Target, a HAD family hydrolase from Chloroflexota: MNIYFDCDYTLITWDGKLRPKVEDTFRKLKEDGHDIYVWSGVGIRWLEVRRHNLEQYVTDCFHKPLFDYERKMQEFGIDPRPDIIVDDYLEITRFFGGIRITPYVYEKLDDRDMDKVYQFISSVSSNQRPDFTLNS

Starting nanobody, numbered sequentially along its chain: QVQLVESGGGLVRTGGSLRLSCAASGSTENINFRKWYRQAPGLQREWIATILRSGYVIYASSVEGRFTGSRENEETVYLYLNNLEPEDTAVYYCEVIDADDLRSYWGQGTQVTVSS

A model of the two together, with the target as the first chain:
Amino acid sequence: MNIYFDCDYTLITWDGKLRPKVEDTFRKLKEDGHDIYVWSGVGIRWLEVRRHNLEQYVTDCFHKPLFDYERKMQEFGIDPRPDIIVDDYLEITRFFGGIRITPYVYEKLDDRDMDKVYQFISSVSSNQRPDFTLNS
Amino acid sequence: QVQLVESGGGLVRTGGSLRLSCAASGSTENINFRKWYRQAPGLQREWIATILRSGYVIYASSVEGRFTGSRENEETVYLYLNNLEPEDTAVYYCEVIDADDLRSYWGQGTQVTVSS
């Protein structure tokens, strides 16, 4: 599957600190045969991906559409189409399909939402069901 | 609330084909992805396919190459069952995951019976 992660408040804090378990989640998703993409409304975030040593897991980075998603995807040259979105913003996860996560604005070292993200993605192709509801 | 209705089941001979459908109603804008399961008498429910909003379909190895999933629109998905065998006899269920609360909603199922 093609899995798209939002950058700010999904992977990193307002000041760029990495959310717990991001690397572990990316590694497991790659081991499961998924492709990982990072997108952001502020631009192409390869610098942030490299800053956190995540480049080995990330297939590409894009500018994220904030509205008019299908047209903006063509305008921004986004390919492949997302199969699953991981984002703190509900509307984009509704449009493409995915999971809305609690915004990671300030560092919280006991945050485990990446484990829930992995369980959700893993449930797509198994008998397992998510055993949680993420905060809206 | 999302409500699901499966249909298209029936009695077919070995080597036959069926098209199952899963129609959603209610809050269909909240549909994340659609899963197909089956349950034979006395067995655990088995996952068989997942249809994403992108149109991407994932199959269990037990049905890969024989079954084809597709999405008609936001409300309706199909499962094409080809080269049916007696072991495919089961009640076939559709599940949807709600995008907001990640809760599961299930249909009542449709019976598929494959005779030798």

All structures and binding effects here are computed, and none has been measured.

## Variant 1

Binder R53 hydrogen-bonds to the target's backbone, S54 to its D83, and L102 touches its I99, F120 and F132. What do R53->L, S54->L and L102->F do?

Prediction: Predicted affinity falls sharply. No reliable complex emerges, so lost hydrogen bonds are only a possible cause.

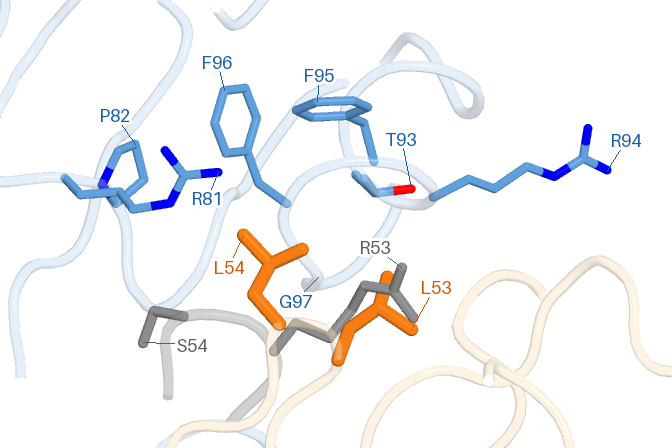
R53->L and S54->L near target R94, F95 and F96, with old side chains gray, new ones orange and target residues blue. Only one of the repeated predictions is pictured each time, with dashes for its possible hydrogen bonds; a bond that most other predictions lack is treated as absent in the text.

## Variant 2

What about L52->F, against target M1 and D83, with S104->F, which replaces a hydrogen bond to target R129?

Prediction: The pair is computed to be unfavorable. The rings additionally reach target V124, P130 and F132, but binder S54 loses its bond to target D83, perhaps outweighing those gains.

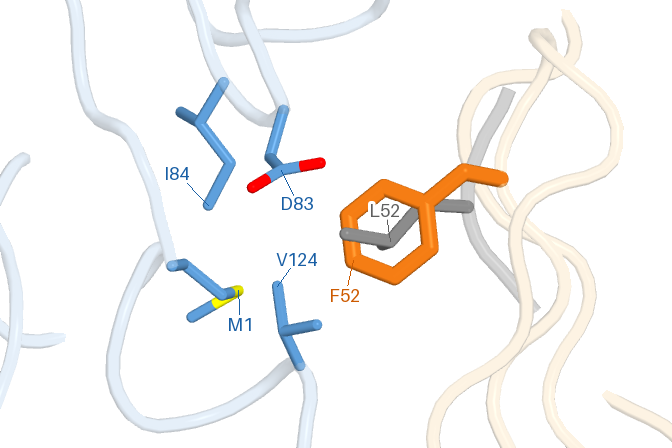
L52->F beside target M1, D83 and V124.

## Variant 3

How do R53->Y and S54->L fare, replacing hydrogen-bond partners of the target's R94–F95 backbone and D83?

Prediction: A much weaker binder is expected, and its placement is uncertain. S54->L, shared with variant 1, may put an unsuitable nonpolar group beside the acid, though both variants also remove R53.

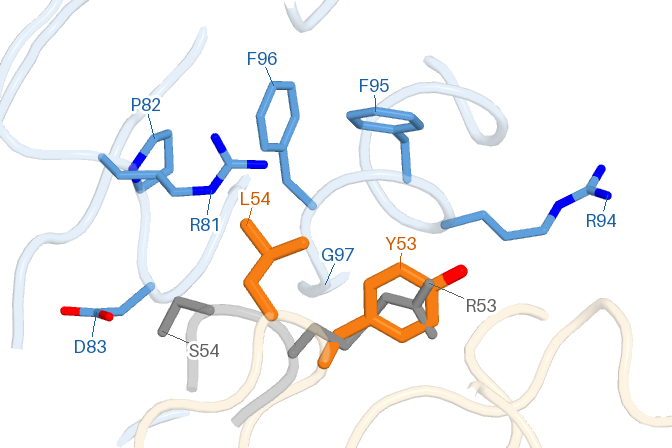
R53->Y and S54->L near target D83, R94 and F95.

## Variant 4

Binder Y56 rests on target M1 and D83, and binder S104 bonds to target R129. What follows from Y56->N and S104->F?

Prediction: Predicted affinity rises, making this the current lead. N56 hydrogen-bonds to target D83, and F104 lies against target R129, P130 and F132. A polar partner for the acid and a ring for the nonpolar patch could both help.

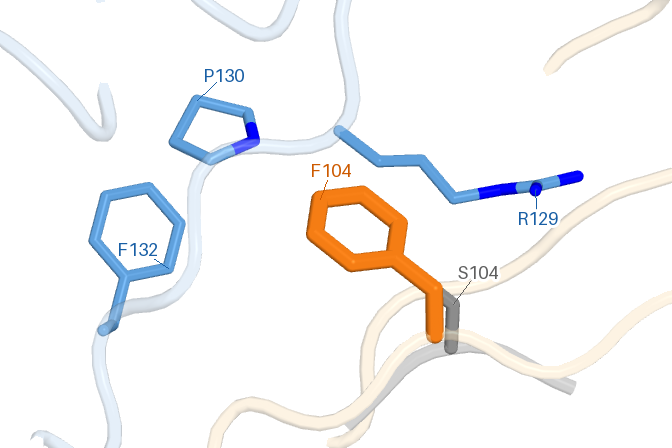
S104->F against target R129, P130 and F132.

## Variant 5

Binder N32 bonds to the backbone of target G98, while binder D100 grazes target L90 and R94. What comes of N32->A and D100->E?

Prediction: This variant is predicted to bind more tightly and becomes the current lead. A32 touches target G97 and F120. E100 forms a salt bridge with target R100, probably thanks to its longer reach, and binder E29 forms another with target R94.

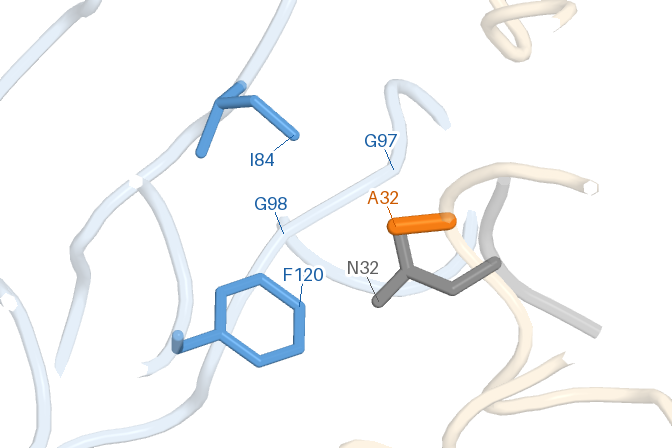
N32->A near target G97, G98 and F120.

## Variant 6

Binder A32 and F33 both touch target F120, and K35 bonds to the target's backbone at S123 and S126. What happens with A32->S, F33->L and K35->V?

Prediction: The changes are predicted to be strongly deleterious. L33 keeps the same neighbors, but S32 makes little contact and V35 cannot supply lysine's hydrogen bonds, a likely cost.

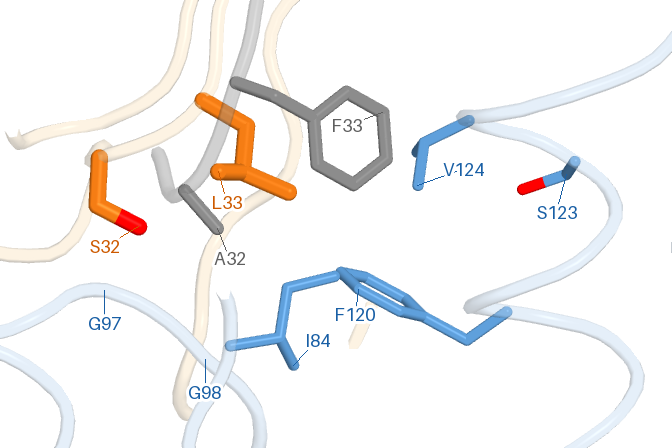
F33->L and A32->S near target I84, G97 and F120.

## Variant 7

What is the effect of I58->L, next to target M1, and R103->E, at a position with no lasting target contact?

Prediction: They are predicted to be neutral, and neither is kept. L58 still touches target M1 and E103 stays off the target, which may explain the tolerance.

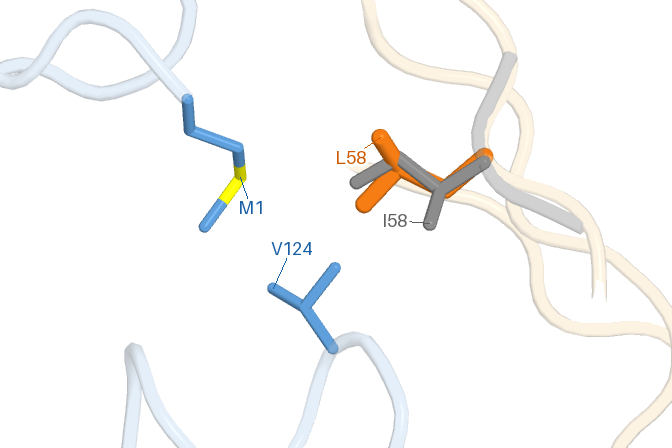
I58->L beside target M1 and V124.

## Variant 8

Binder T50 bonds to the backbone of target V124, and binder L102 touches target F132. How do T50->G and L102->Y compare?

Prediction: Modelled affinity falls. Y102 gains a bond to the backbone of target R100, but G50 scarcely reaches the target. Losing the threonine hydroxyl may cost more than tyrosine adds.

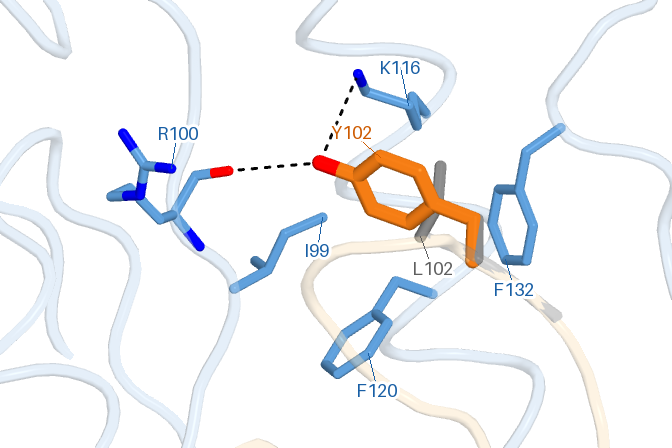
L102->Y near target I99, R100 and F132.

## Variant 9

What if R53->N, against target F96 and G97, accompanies S54->G, at a hydrogen bond to target D83?

Prediction: The variant is predicted to bind more weakly. N53 keeps both neighbors, while glycine has no hydroxyl for the acid and may loosen the loop.

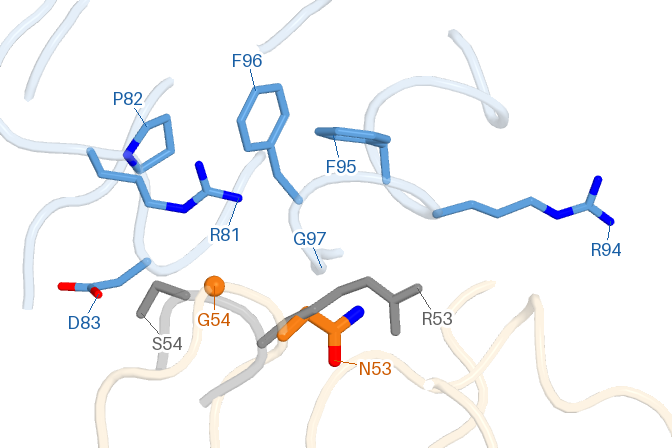
R53->N and S54->G near target D83, F96 and G97.

## Variant 10

Between them, binder I97 and L102 cover target F120 and F132. What do I97->Q and L102->S bring?

Prediction: A weaker binder is expected. Q97 shifts to target P130 and S102 to target L134, suggesting that polar side chains suit the two aromatic rings poorly.

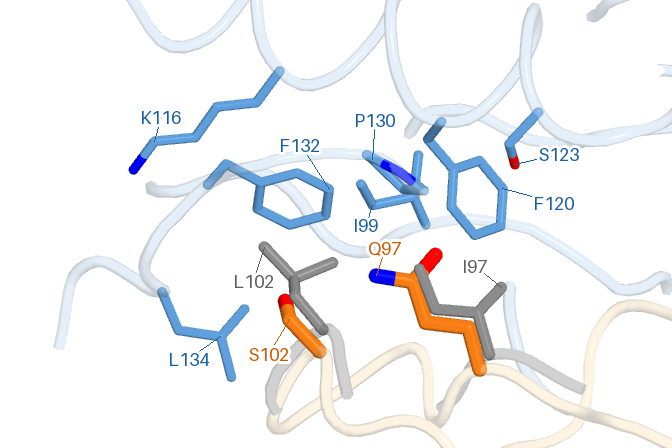
I97->Q and L102->S around target F120, P130, F132 and L134.

## Variant 11

Binder F33 sits on target I84, F120 and V124, while binder E95 and F104 both engage target R129. What results from F33->W, E95->R and F104->V?

Prediction: The set is computed to be highly unfavorable. W33 keeps its neighbors, but R95 and V104 disengage. Charge reversal removes a salt bridge, and valine is probably too short to replace the ring.

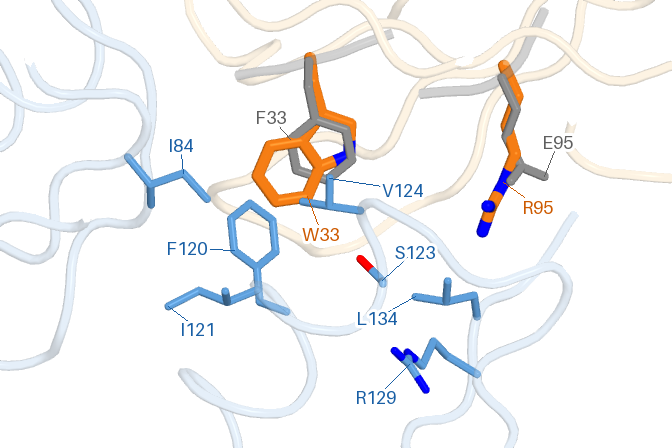
F33->W and E95->R near target F120, V124 and R129.

## Variant 12

Binder N30 hydrogen-bonds to target R94, and K35 to the target's backbone. Where do N30->F and K35->V leave the design?

Prediction: Predicted affinity drops steeply. F30 lies against target L90 and R94, while V35 makes only glancing contact. As in variant 6, lysine's lost bonds are a plausible cause, though K35->V is not isolated.

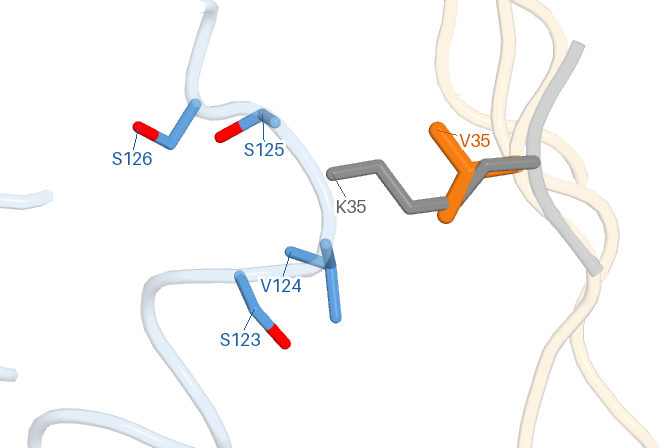
K35->V beside target S123, V124 and S126.

## Variant 13

Binder N30, A32 and L102 contact target R94, F120 and F132, respectively. What about N30->D, A32->S and L102->I?

Prediction: The design is predicted to bind far more weakly, although D30 pairs with target R94, S32 bonds to the target's G98 backbone and I102 adds target I99. These contacts do not explain the drop, but binder E100's lost salt bridge to target R100 may contribute.

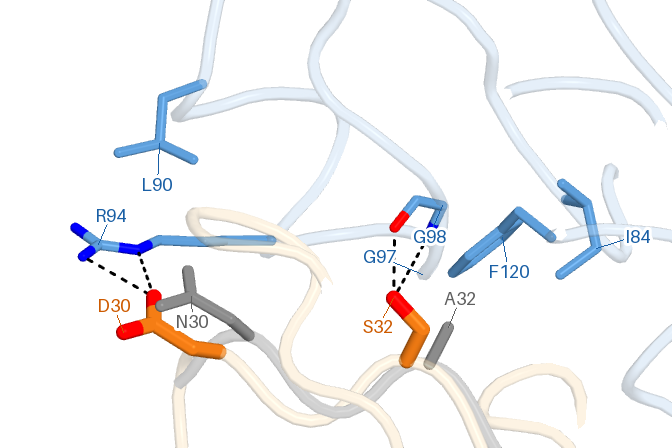
A32->S and N30->D near target R94, G98 and F120.

## Variant 14

How does the interface take K35->R, at the bonds to the target's S123 and S126 backbone, and S54->K, at the bond to target D83?

Prediction: The pair is predicted to be deleterious. R35 preserves both bonds. K54 leaves target D83 for a salt bridge with target E70, landing near target R81, which may repel it.

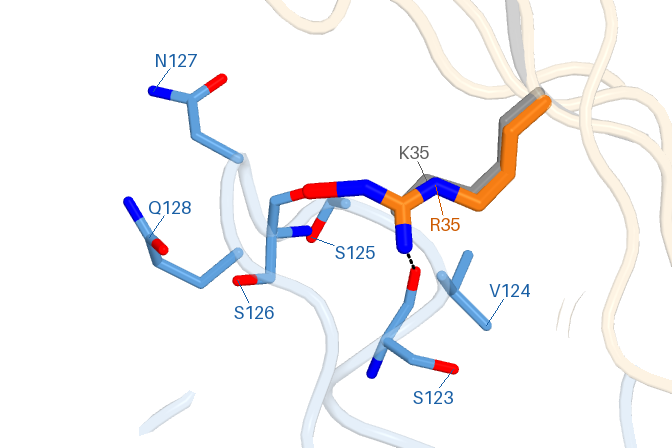
K35->R beside target S123 and S126.

## Variant 15

Binder A32 touches target G97 and F120, and binder L102 touches target F132. What happens with A32->F and L102->F?

Prediction: Computed affinity falls a long way. F32 adds target G98, and F102 adds target K116 and F120, but binder F33, R53 and E100 each lose a contact. The extra bulk may displace them.

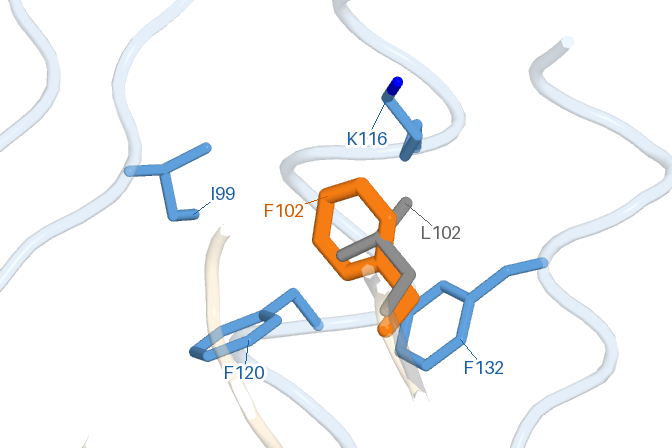
L102->F among target K116, F120 and F132.

## Variant 16

Binder N30 bonds to the target's R94, I97 touches its F120 and F132, and E100 pairs with its R100. What do N30->E, I97->L and E100->Y do?

Prediction: They are computed to be unfavorable. L97 keeps its contacts, and E30 takes over binder E29's salt bridge to target R94. Y100 leaves the target, so the lost charge pair there is a likely cost.

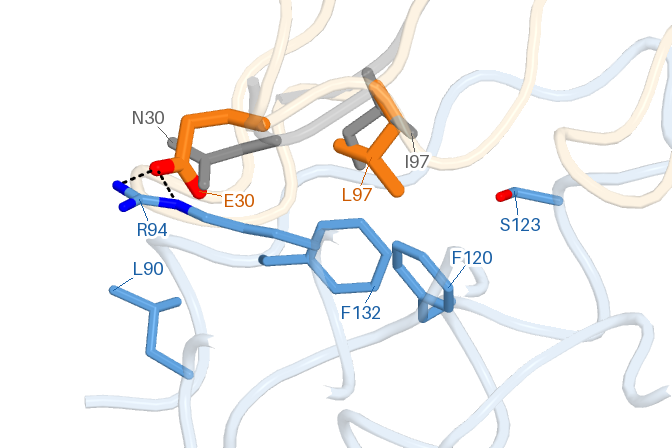
I97->L and N30->E near target R94, F120 and F132.

## Variant 17

Binder L52 touches target M1 and D83, while binder R34 and D101 have no stable target partners. What comes of R34->M, L52->F and D101->T?

Prediction: The changes are predicted to be beneficial and are kept. F52 extends onto target I84 and V124, while M34 and T101 stay off the target. Broader packing may help, but L52->F was also in the unfavorable variant 2, so its surroundings or the other two changes probably matter.

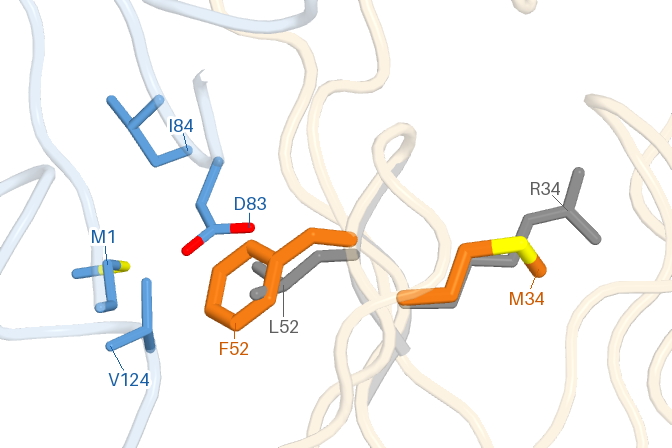
L52->F and R34->M, with target M1, D83, I84 and V124.

## The resulting design

Variant 17 is the best overall and is expected to be a far stronger binder than the start. It carries N32->A, R34->M, L52->F, Y56->N, D100->E, D101->T and S104->F.

Final sequence: QVQLVESGGGLVRTGGSLRLSCAASGSTENIAFMKWYRQAPGLQREWIATIFRSGNVIYASSVEGRFTGSRENEETVYLYLNNLEPEDTAVYYCEVIDAETLRFYWGQGTQVTVSS

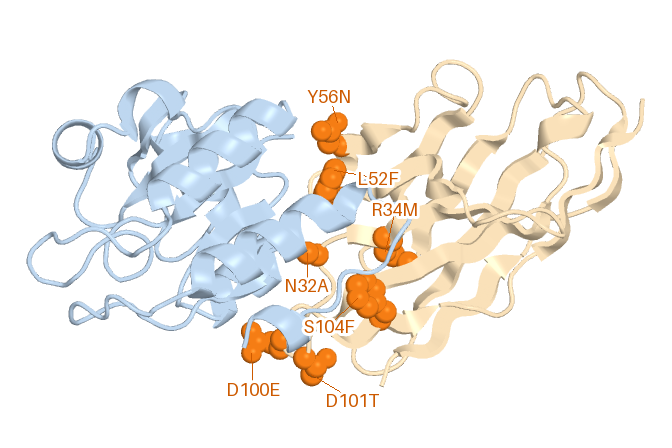
The final complex, with the target pale blue, the binder pale orange and side chains that differ from the start as orange spheres.

## What does this target want from a binder?

Because changes came in groups, preferences at single positions are inferences. The predictions favor nonpolar cover for target I84, F120, V124 and F132, supplied by binder F33, F52, I97, L102 and F104, with a small alanine at binder position 32.

Around that core, they favor matched polar partners. Binder K35 and T50 donate hydrogen bonds to the target's S123–S126 backbone, and R53 to its R94–F95 backbone. The binder's compact S54 and N56 bond to target D83, while its acidic E29, E95 and E100 pair with target R94, R129 and R100, respectively.

The predictions disfavor combinations that strip hydrogen-bonding groups from binder positions 35, 50 or 54, put lysine at 54, remove the acids at 95 or 100, make 97 and 102 polar, or put large rings at both 32 and 102.